Designing an antibody Fv against a sulfur carrier protein

The target is the molybdopterin synthase sulfur carrier subunit from Ectothiorhodospiraceae. The site spans helical surface, strand residues and neighboring loops.

Target sequence: MELELHGVLSEAAGRERMELGVAPGERVADVLERLGAEVPELVPHLARVACAVGDTLVPRATVLEGNERLALLPPVSGG

Starting Fv: VH: EVQLVQSGAEVKKPGSSVKVSCKASGYTFNRYDISWVRQAPGQGLEWMGEIRLIYDFAYYAQKFQGRVTITADESTSTAYMELSSLRSEDTAVYYCARVEIDNDEIDYWGQGTLVTVSS VL: NFMLTQPHSVSESPGKTVTISCTRSSGKVGKHGVQWYQQRPGSAPTTVIYRYDKRPSGVPDRFSGSIDSSSNSASLTISGLKTEDEADYYCQSDDYVLGIVVFGGGTKLTVL

Modelled complex:
């Protein structure tokens, strides 16, 4: 599964994309937990990211098939 | 400057619903998030949920899932929290709060709205 | 879910130093941000510390925050106590997996 990291997430991880092995039946929440374990620099930001499967925002309880494109979108800061 | 002004106190009967408004001013409304936190009399702070305004997408505490709806109207710079199926233990002061997303800081709080649920 | 445990009350004399603890029941405290809020009677809370040890603009430097991995806790330290510091103090943290936010039970600080 391809993971897209946007904004402050890409800065913290040092890259905009990564691949994760995701089994059918895993949730977006499970992916976030694994991501935090693999890339600890992301952990401070993960609580507030929005999650998109394809072009659709989804809750973290959403079940994945493992072939999706998952984008993590930080909130835009005001200013 | 930055202000969050909430609707007035309400008295409600068990089984009814309440909708609290939170009008924001002094900043670009959709560039921040709005969190909702309540406080029962003599008790601590309890997080209910928040709305990610740039995406118009709300997150809820599991305790309130199914009873709470958080929405916003960008044209009026107003966020709303609606709590349904009210019970006496829902008596509390309800706060809206602005969240600075870059640092996870709540930087401004509304004045609070007292909701009293009594038969 | 996890809990944040705070002492119910602490007290200390003006000019002294007090430390308020916030112990996380599960998950590592250092993997999630910890914020601290002050609430005076009849008022909305205000932030005194965010992300463990950072102060918002306007918060005096006598307020400081820290963490301790061995006890899985965060602490708010207030030095040079003033009577105006008498308030309830809440810690707050999150769980990035489910995106939930949790507050501690609160600590009443009395300045005698």
């Amino acid at each position: 599964m391809e993971l897209e990291l946007h904004g402050v997430l890409s800065e913290a991880a040092g890259r905009e994309r990564m691949e994760l092995g995701v089994a059918p039946g895993e949730r977006v929440a499970d992916v976030l937990e694994r991501l935090g374990a693999e890339v600890p620099e992301l952990v401070p930001h993960l609580a507030r990211v929005a999650c998109a499967v394809g072009d659709t925002l989804v809750p973290r309880a959403t079940v994945l098939e493992g072939n999706e494109r998952l984008a993590l979108l930080p909130p835009v800061s005001g200013g | 400057e930055v202000q969050l002004v909430q609707s007035g106190a309400e008295v409600k009967k068990p089984g009814s619903s309440v909708k609290v408004s939170c009008k924001a001013s002094g900043y670009t409304f959709n560039r921040y998030d709005i969190s909702w936190v309540r406080q029962a009399p003599g008790q601590g702070l309890e997080w209910m949920g928040e709305i990610r305004l740039i995406y118009d997408f709300a997150y809820y505490a599991q305790k309130f899932q199914g009873r709470v709806t958080i929405t916003a109207d960008e044209s009026t710079s107003t966020a709303y929290m609606e709590l349904s199926s009210l019970r006496s233990e829902d008596t509390a002061v309800y706060y809206c709060a602005r969240v600075e997303i870059d640092n996870d800081e709540i930087d401004y709080w509304g004045q609070g709205t007292l909701v009293t649920v009594s038969s | 879910n996890f809990m944040l445990t705070q002492p119910h009350s602490v007290s200390e004399s003006p000019g002294k130093t007090v430390t308020i603890s916030c112990t996380r029941s599960s998950g590592k405290v250092g993997k999630h941000g910890v914020q601290w809020y002050q609430q005076r009677p009849g008022s909305a809370p205000t932030t005194v510390i965010y992300r463990y040890d950072k102060r918002p603009s306007g918060v005096p430097d006598r307020f400081s925050g820290s963490i301790d991995s061995s006890s899985n806790s965060a602490s708010l330290t207030i030095s040079g106590l003033k009577t105006e510091d008498e308030a309830d103090y809440y810690c707050q943290s999150d769980d990035y997996v489910l995106g939930i936010v949790v507050f501690g039970g609160g600590t009443k600080l009395t300045v005698l």

All structures and outcomes here are computed rather than measured, so every effect on binding is a prediction. Binder residues are marked VH or VL and numbered sequentially along each chain. The template is the best design so far, initially the starting Fv.

Problem 1. If the VL D94E design were made, would it lose grip on the target?

Solution. No, its predicted grip stays about the same. The longer glutamate rests against target A47, which aspartate only grazes, but this brings no clear benefit and the template stands.

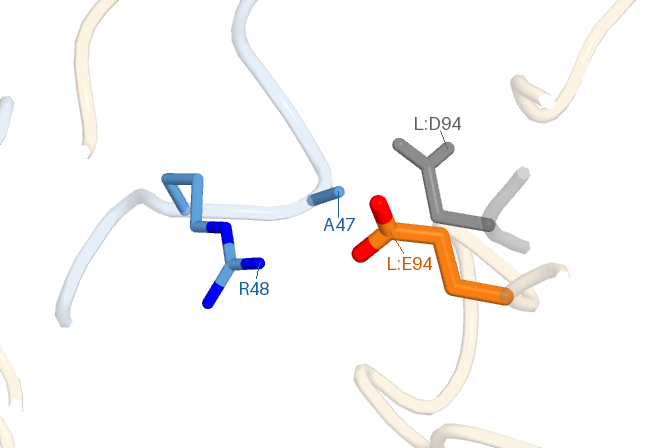
VL D94E near target A47 and R48, with the old side chain gray, the new one orange and target residues blue. These views use one predicted model apiece and draw its polar contacts as dashes; some don't hold up in repeat predictions, and the text doesn't count them.

Problem 2. Is it true, as a colleague thinks, that VH Y55I/I101Y/D102S binds more poorly than the template?

Solution. Yes, according to the prediction. In the template, VH Y55 lies against target A50, L57 and L73 and hydrogen-bonds to the P74 backbone. VH I101 covers target P75 to S77, and VH D102 hydrogen-bonds to target S77. The design cannot be placed reliably, so which contacts suffer is unknown.

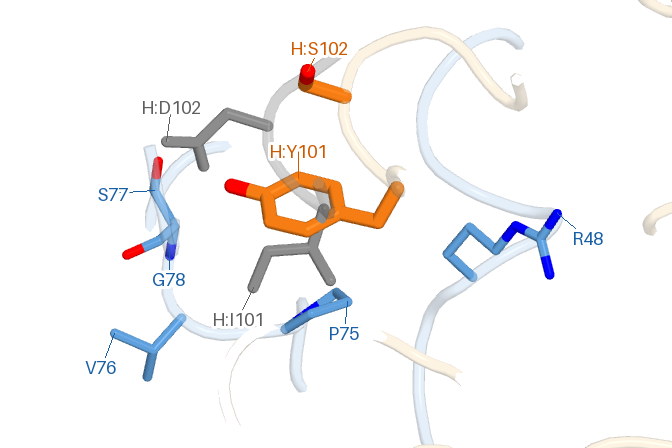
VH I101Y/D102S beside target R48 and P75 to G78.

Problem 3. Does binding survive VH R31L/I54F/D104E intact?

Solution. Yes, predicted binding is comparable, and the template stays. Originally, VH R31 touches target G78, VH I54 touches target V76, and VH D104 forms a salt bridge with target R48. Glutamate keeps the negative charge, but where the new side chains sit is uncertain.

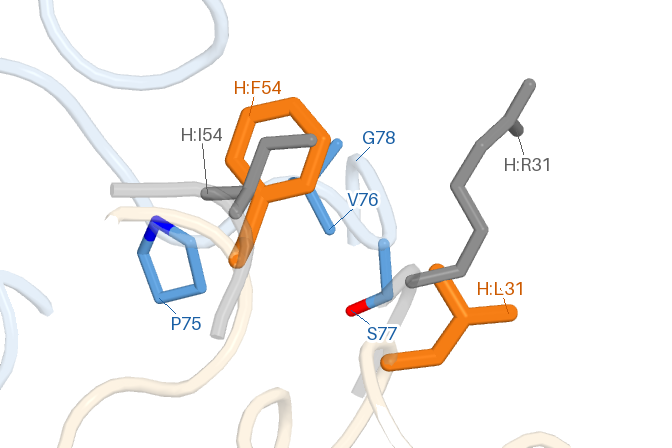
VH R31L/I54F beside target P75 to G78.

Problem 4. Rank VH R31V/VH F57L/VL R51Q against the template: which binds more strongly?

Solution. The template is predicted to. Its VH F57 lies across target L57, V58 and P59, VH R31 meets target G78, and VL R51 has no stable partner. Losing the aromatic ring may matter, but the edits come together and yield no dependable structure.

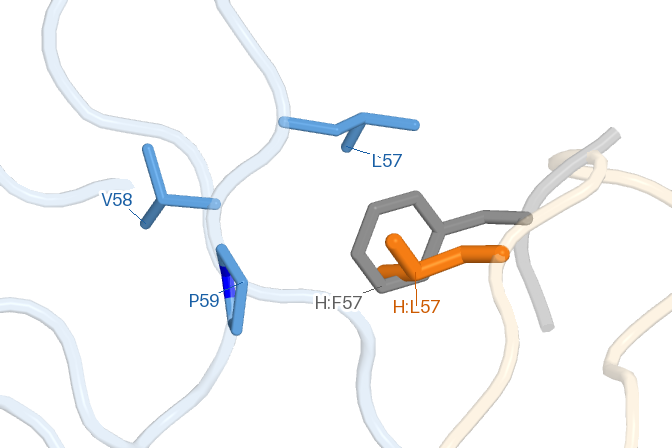
VH F57L with target L57, V58 and P59.

Problem 5. Is VH D102G a gain or a loss for binding?

Solution. A predicted loss. This CDR-H3 aspartate touches and hydrogen-bonds to target S77. Glycine removes the side chain and adds flexibility, either of which could be costly, although the new arrangement is unresolved.

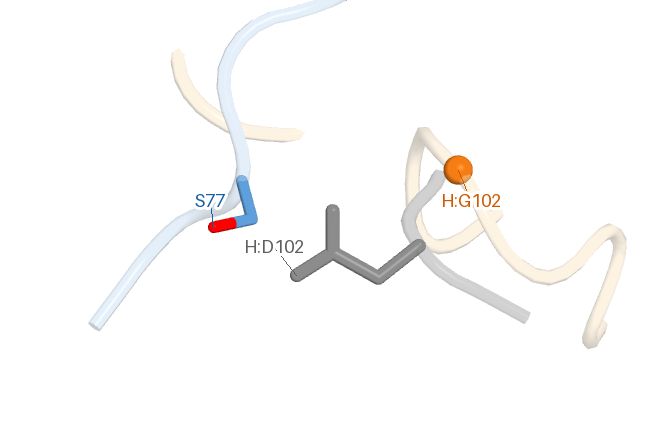
VH D102G laid onto the earlier design's pose, beside target S77.

Problem 6. Would a design carrying VH Y59I/VL K31W/VL G99W lose grip on the target?

Solution. Yes, its grip is expected to loosen. Isoleucine cannot supply the hydrogen bond from VH Y59 to the target V49 backbone. Tryptophans might also crowd spots where VL K31 skims target V43 and VL G99 skims target A47 and R60. Without a trustworthy model, both explanations remain guesses.

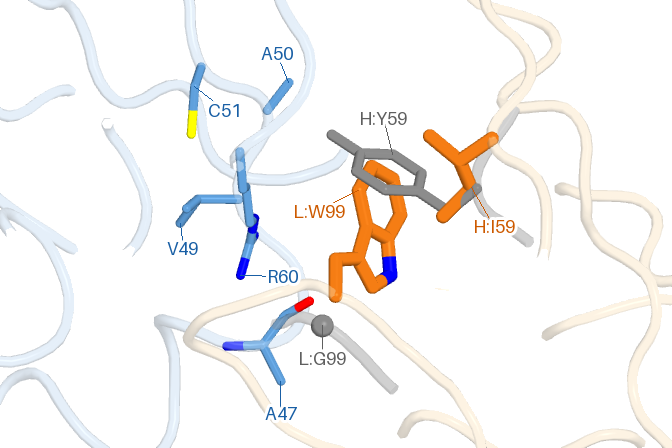
VL G99W/VH Y59I around target A47, V49 and R60.

Problem 7. A colleague expects VH Y32F/Y55T/I101D to bind more poorly than the template. Do the predictions agree?

Solution. Yes, they do. VH Y32 has no lasting contact, but the other edits remove the well-packed VH Y55 ring and put a charge where VH I101 meets target P75 and V76. Both plausibly suit this nonpolar surface poorly, though the new contacts cannot be established.

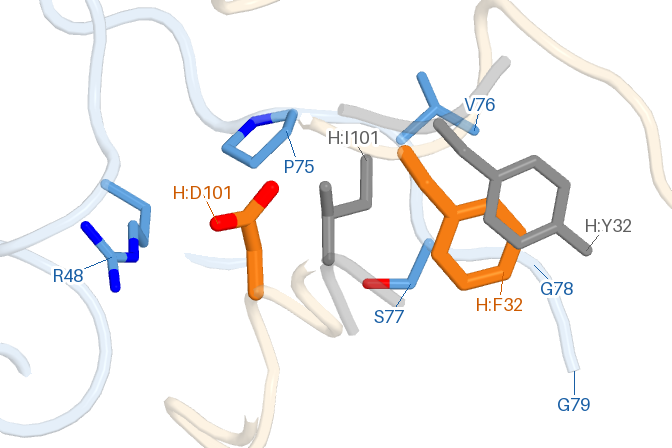
VH I101D/Y32F with target R48 and P75 to G79.

Problem 8. Does binding come through VL V97A intact?

Solution. Yes, and it is predicted to improve. Valine contacts target A29 and E33, whereas alanine contacts L32 and E33 and makes a backbone hydrogen bond to target R60. VH Y59 also settles against that arginine. The smaller side chain may let CDR-L3 seat more closely. This design becomes the template.

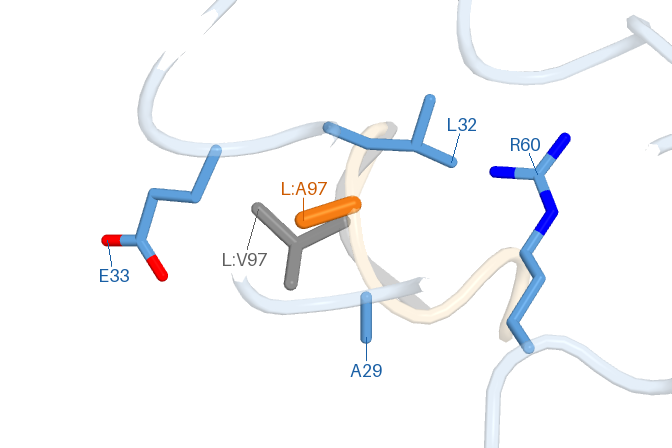
VL V97A among target A29, L32, E33 and R60.

Problem 9. Which binds more strongly, VH E50D/VH Y55F/VL G99R or the template?

Solution. The template, as modeled. The shorter VH D50 loses the salt bridge to target R48, and the bridge from VH D33 goes too. VH F55 keeps the ring's packing but lacks the hydrogen bond to target P74. VL R99 gains a hydrogen bond to the target A47 backbone and packing with A47 and R60, apparently too little to compensate.

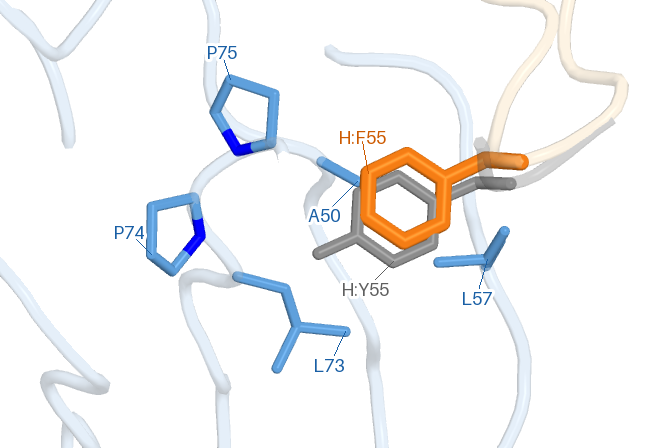
VH Y55F with target A50, L57 and L73 to P75.

Problem 10. Would you call VH R52L a gain or a loss for binding?

Solution. A large predicted gain. The CDR-H2 arginine hydrogen-bonds to the backbone of target A47 and R48, but holds its positive charge close to that of R48. Leucine instead nestles against target A50. Relief of repulsion probably outweighs the lost bonds and a lost contact between VH Y55 and target L57. The edit joins the template.

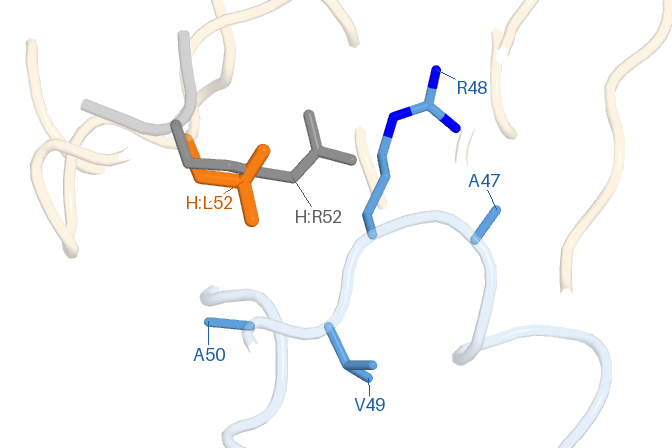
VH R52L beside target A47 to A50.

Problem 11. If VH I54L/Y59V/I101L were made, would its grip slacken?

Solution. No, its computed grip tightens. VH L54 extends from target V76 to P75 and S77, and VH L101 adds target V76 to R48 and P75. VH V59 gives up tyrosine's hydrogen bonds to target V49 and R60, while VH E50 and Y55 gain packing. Broader nonpolar contact may explain the result, though no edit is isolated. All three enter the template.

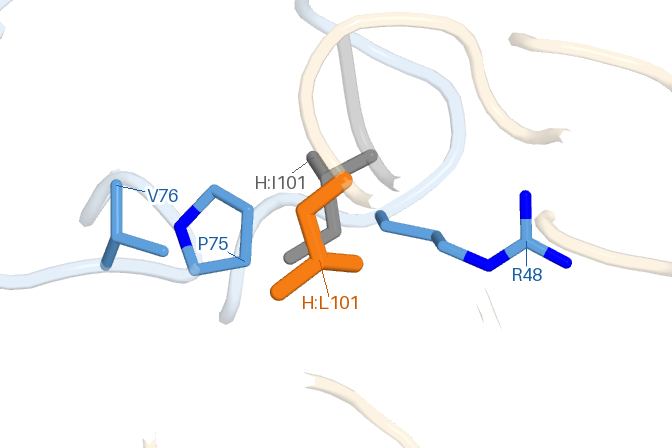
VH I101L with target R48, P75 and V76.

Problem 12. Does VL D94E bind more poorly than the present template, as a colleague suspects?

Solution. Yes, predicted binding weakens. Aspartate only brushes target A47 and R48, while glutamate touches A47 and forms a salt bridge with R48. However, that arginine loses its bridge to VH D33 and its packing with VH E50 and V99. An edit that was neutral earlier now seems to compete with existing partners.

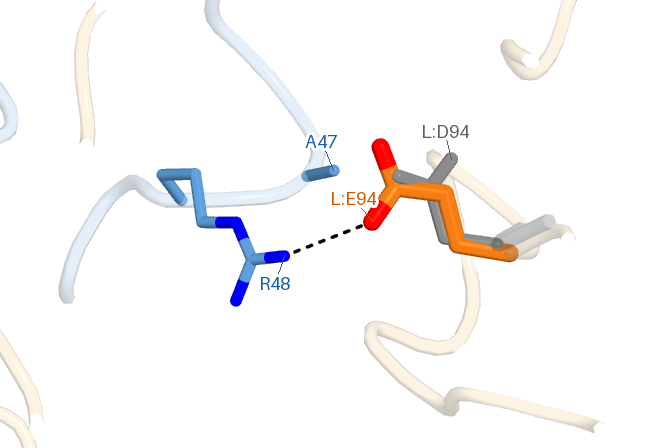
VL D94E beside target A47 and R48.

Problem 13. Does binding survive VH E50W/Y55I/F57I intact?

Solution. No, it is predicted to weaken greatly. The design removes an acid paired with target R48 and both rings covering the target patch of A50, L57 to P59 and L73 to P75. No reliable complex emerges, and the cost cannot be divided among the edits.

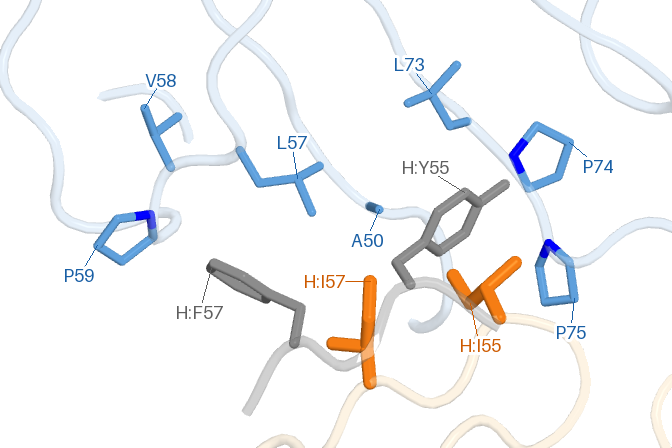
VH Y55I/F57I with target A50, L57 to P59 and L73 to P75.

Problem 14. Rank VH V59Y/L101P/D104N against the template: which holds the target more strongly?

Solution. The prediction favors the template. VH Y59 regains its hydrogen bonds to target V49 and R60. But VH P101 loses leucine's contact with target R48, and neutral VH N104 offers that arginine a hydrogen bond and packing in place of a salt bridge. Poorer support for target R48 is a plausible cause.

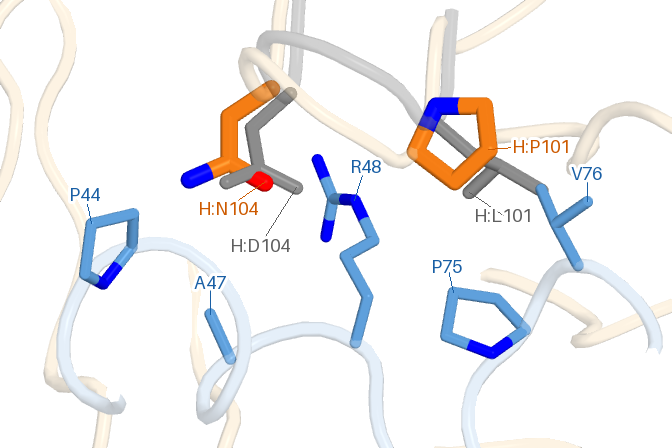
VH L101P/D104N near target R48, P75 and V76.

Problem 15. In your view, is VL Y96W a gain or a loss?

Solution. A large computed loss. Tryptophan reaches target L32 but gives up tyrosine's contacts with target G36 and V43 and its hydrogen bond to the E33 backbone. Some VH packing against target R48 and P75 also disappears, suggesting that the bulkier ring disturbs the wider fit.

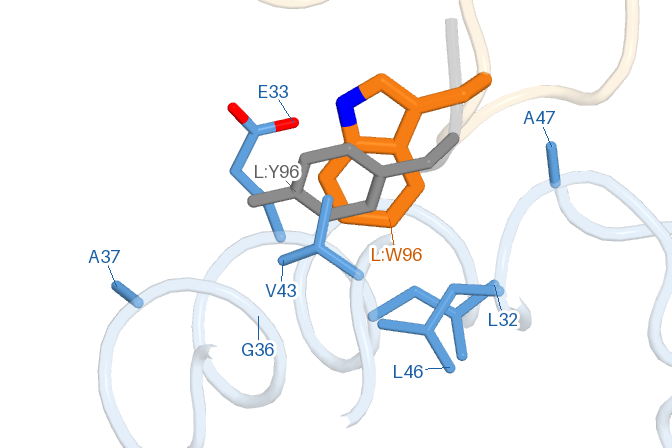
VL Y96W among target L32, E33, G36, V43 and L46.

Problem 16. Would the VL Y96F design lose grip on the target?

Solution. No, its modeled grip is about the same, and the template keeps tyrosine. Phenylalanine preserves the packing and the backbone hydrogen bond to target R60, losing only the bond to target E33. Ring shape therefore seems more important than the hydroxyl.

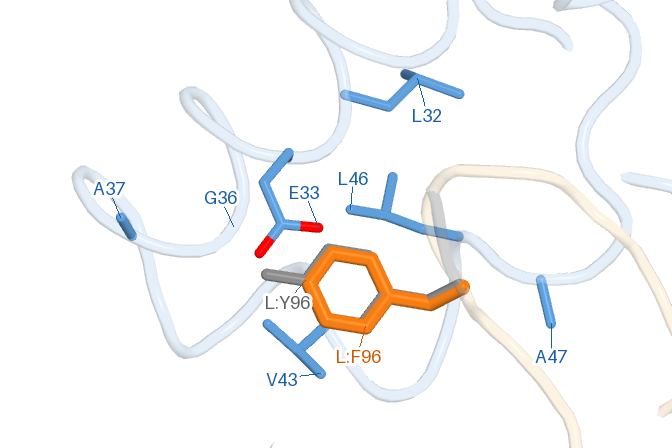
VL Y96F among target E33, G36, V43, L46 and A47.

Problem 17. A colleague thinks VL V101W binds more poorly than the template. Is that so?

Solution. Yes, in the prediction. Either side chain only grazes target R48, but with tryptophan the arginine loses packing against VH E50, V99 and L101 while gaining it against VH D104. The extra bulk may unsettle its position.

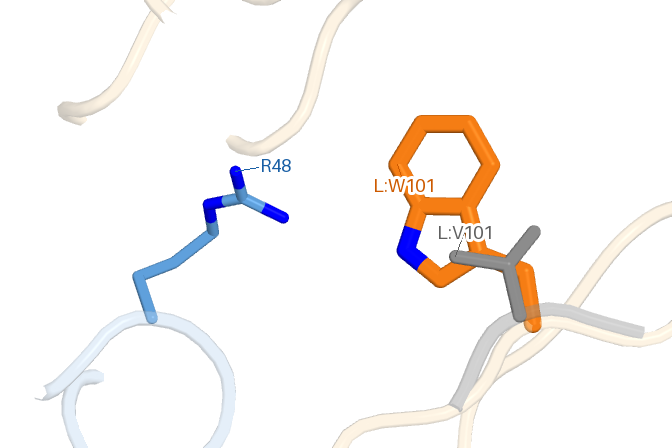
VL V101W beside target R48.

The best design overall comes from Problem 11 and carries VH R52L/I54L/Y59V/I101L with VL V97A. It is predicted to bind far better than the starting Fv, and its interface is modeled with confidence.

Final Fv: VH: EVQLVQSGAEVKKPGSSVKVSCKASGYTFNRYDISWVRQAPGQGLEWMGEILLLYDFAVYAQKFQGRVTITADESTSTAYMELSSLRSEDTAVYYCARVELDNDEIDYWGQGTLVTVSS VL: NFMLTQPHSVSESPGKTVTISCTRSSGKVGKHGVQWYQQRPGSAPTTVIYRYDKRPSGVPDRFSGSIDSSSNSASLTISGLKTEDEADYYCQSDDYALGIVVFGGGTKLTVL

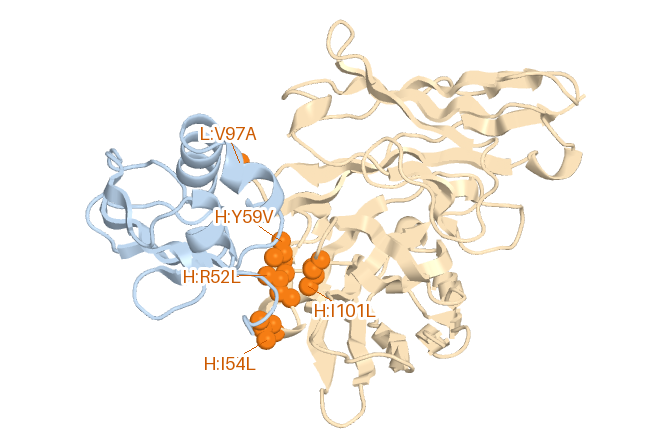
The whole final complex, with the target pale blue, the binder pale orange and side chains that differ from the start as orange spheres.

The predictions favor surrounding target R48 with acids at VH 33, 50 and 104 and nonpolar side chains at VH 99 and 101. Nearby, leucine at VH 52, against target A50, does far better than arginine. A longer acid at VL 94 brings no benefit, and tryptophan at VL 101 is disfavored.

They also favor nonpolar cover for target L57 to P59 and L73 to V76, supplied by aromatic VH Y55 and F57 and leucines at VH 54 and 101, although these positions are only varied in combination. Against the target's helices, they favor tyrosine or phenylalanine at VL 96 beside a small alanine at VL 97. They argue against tryptophan at VL 96, glycine at VH 102, and combinations that strip away the VH 55 and 57 rings or the salt bridges to target R48.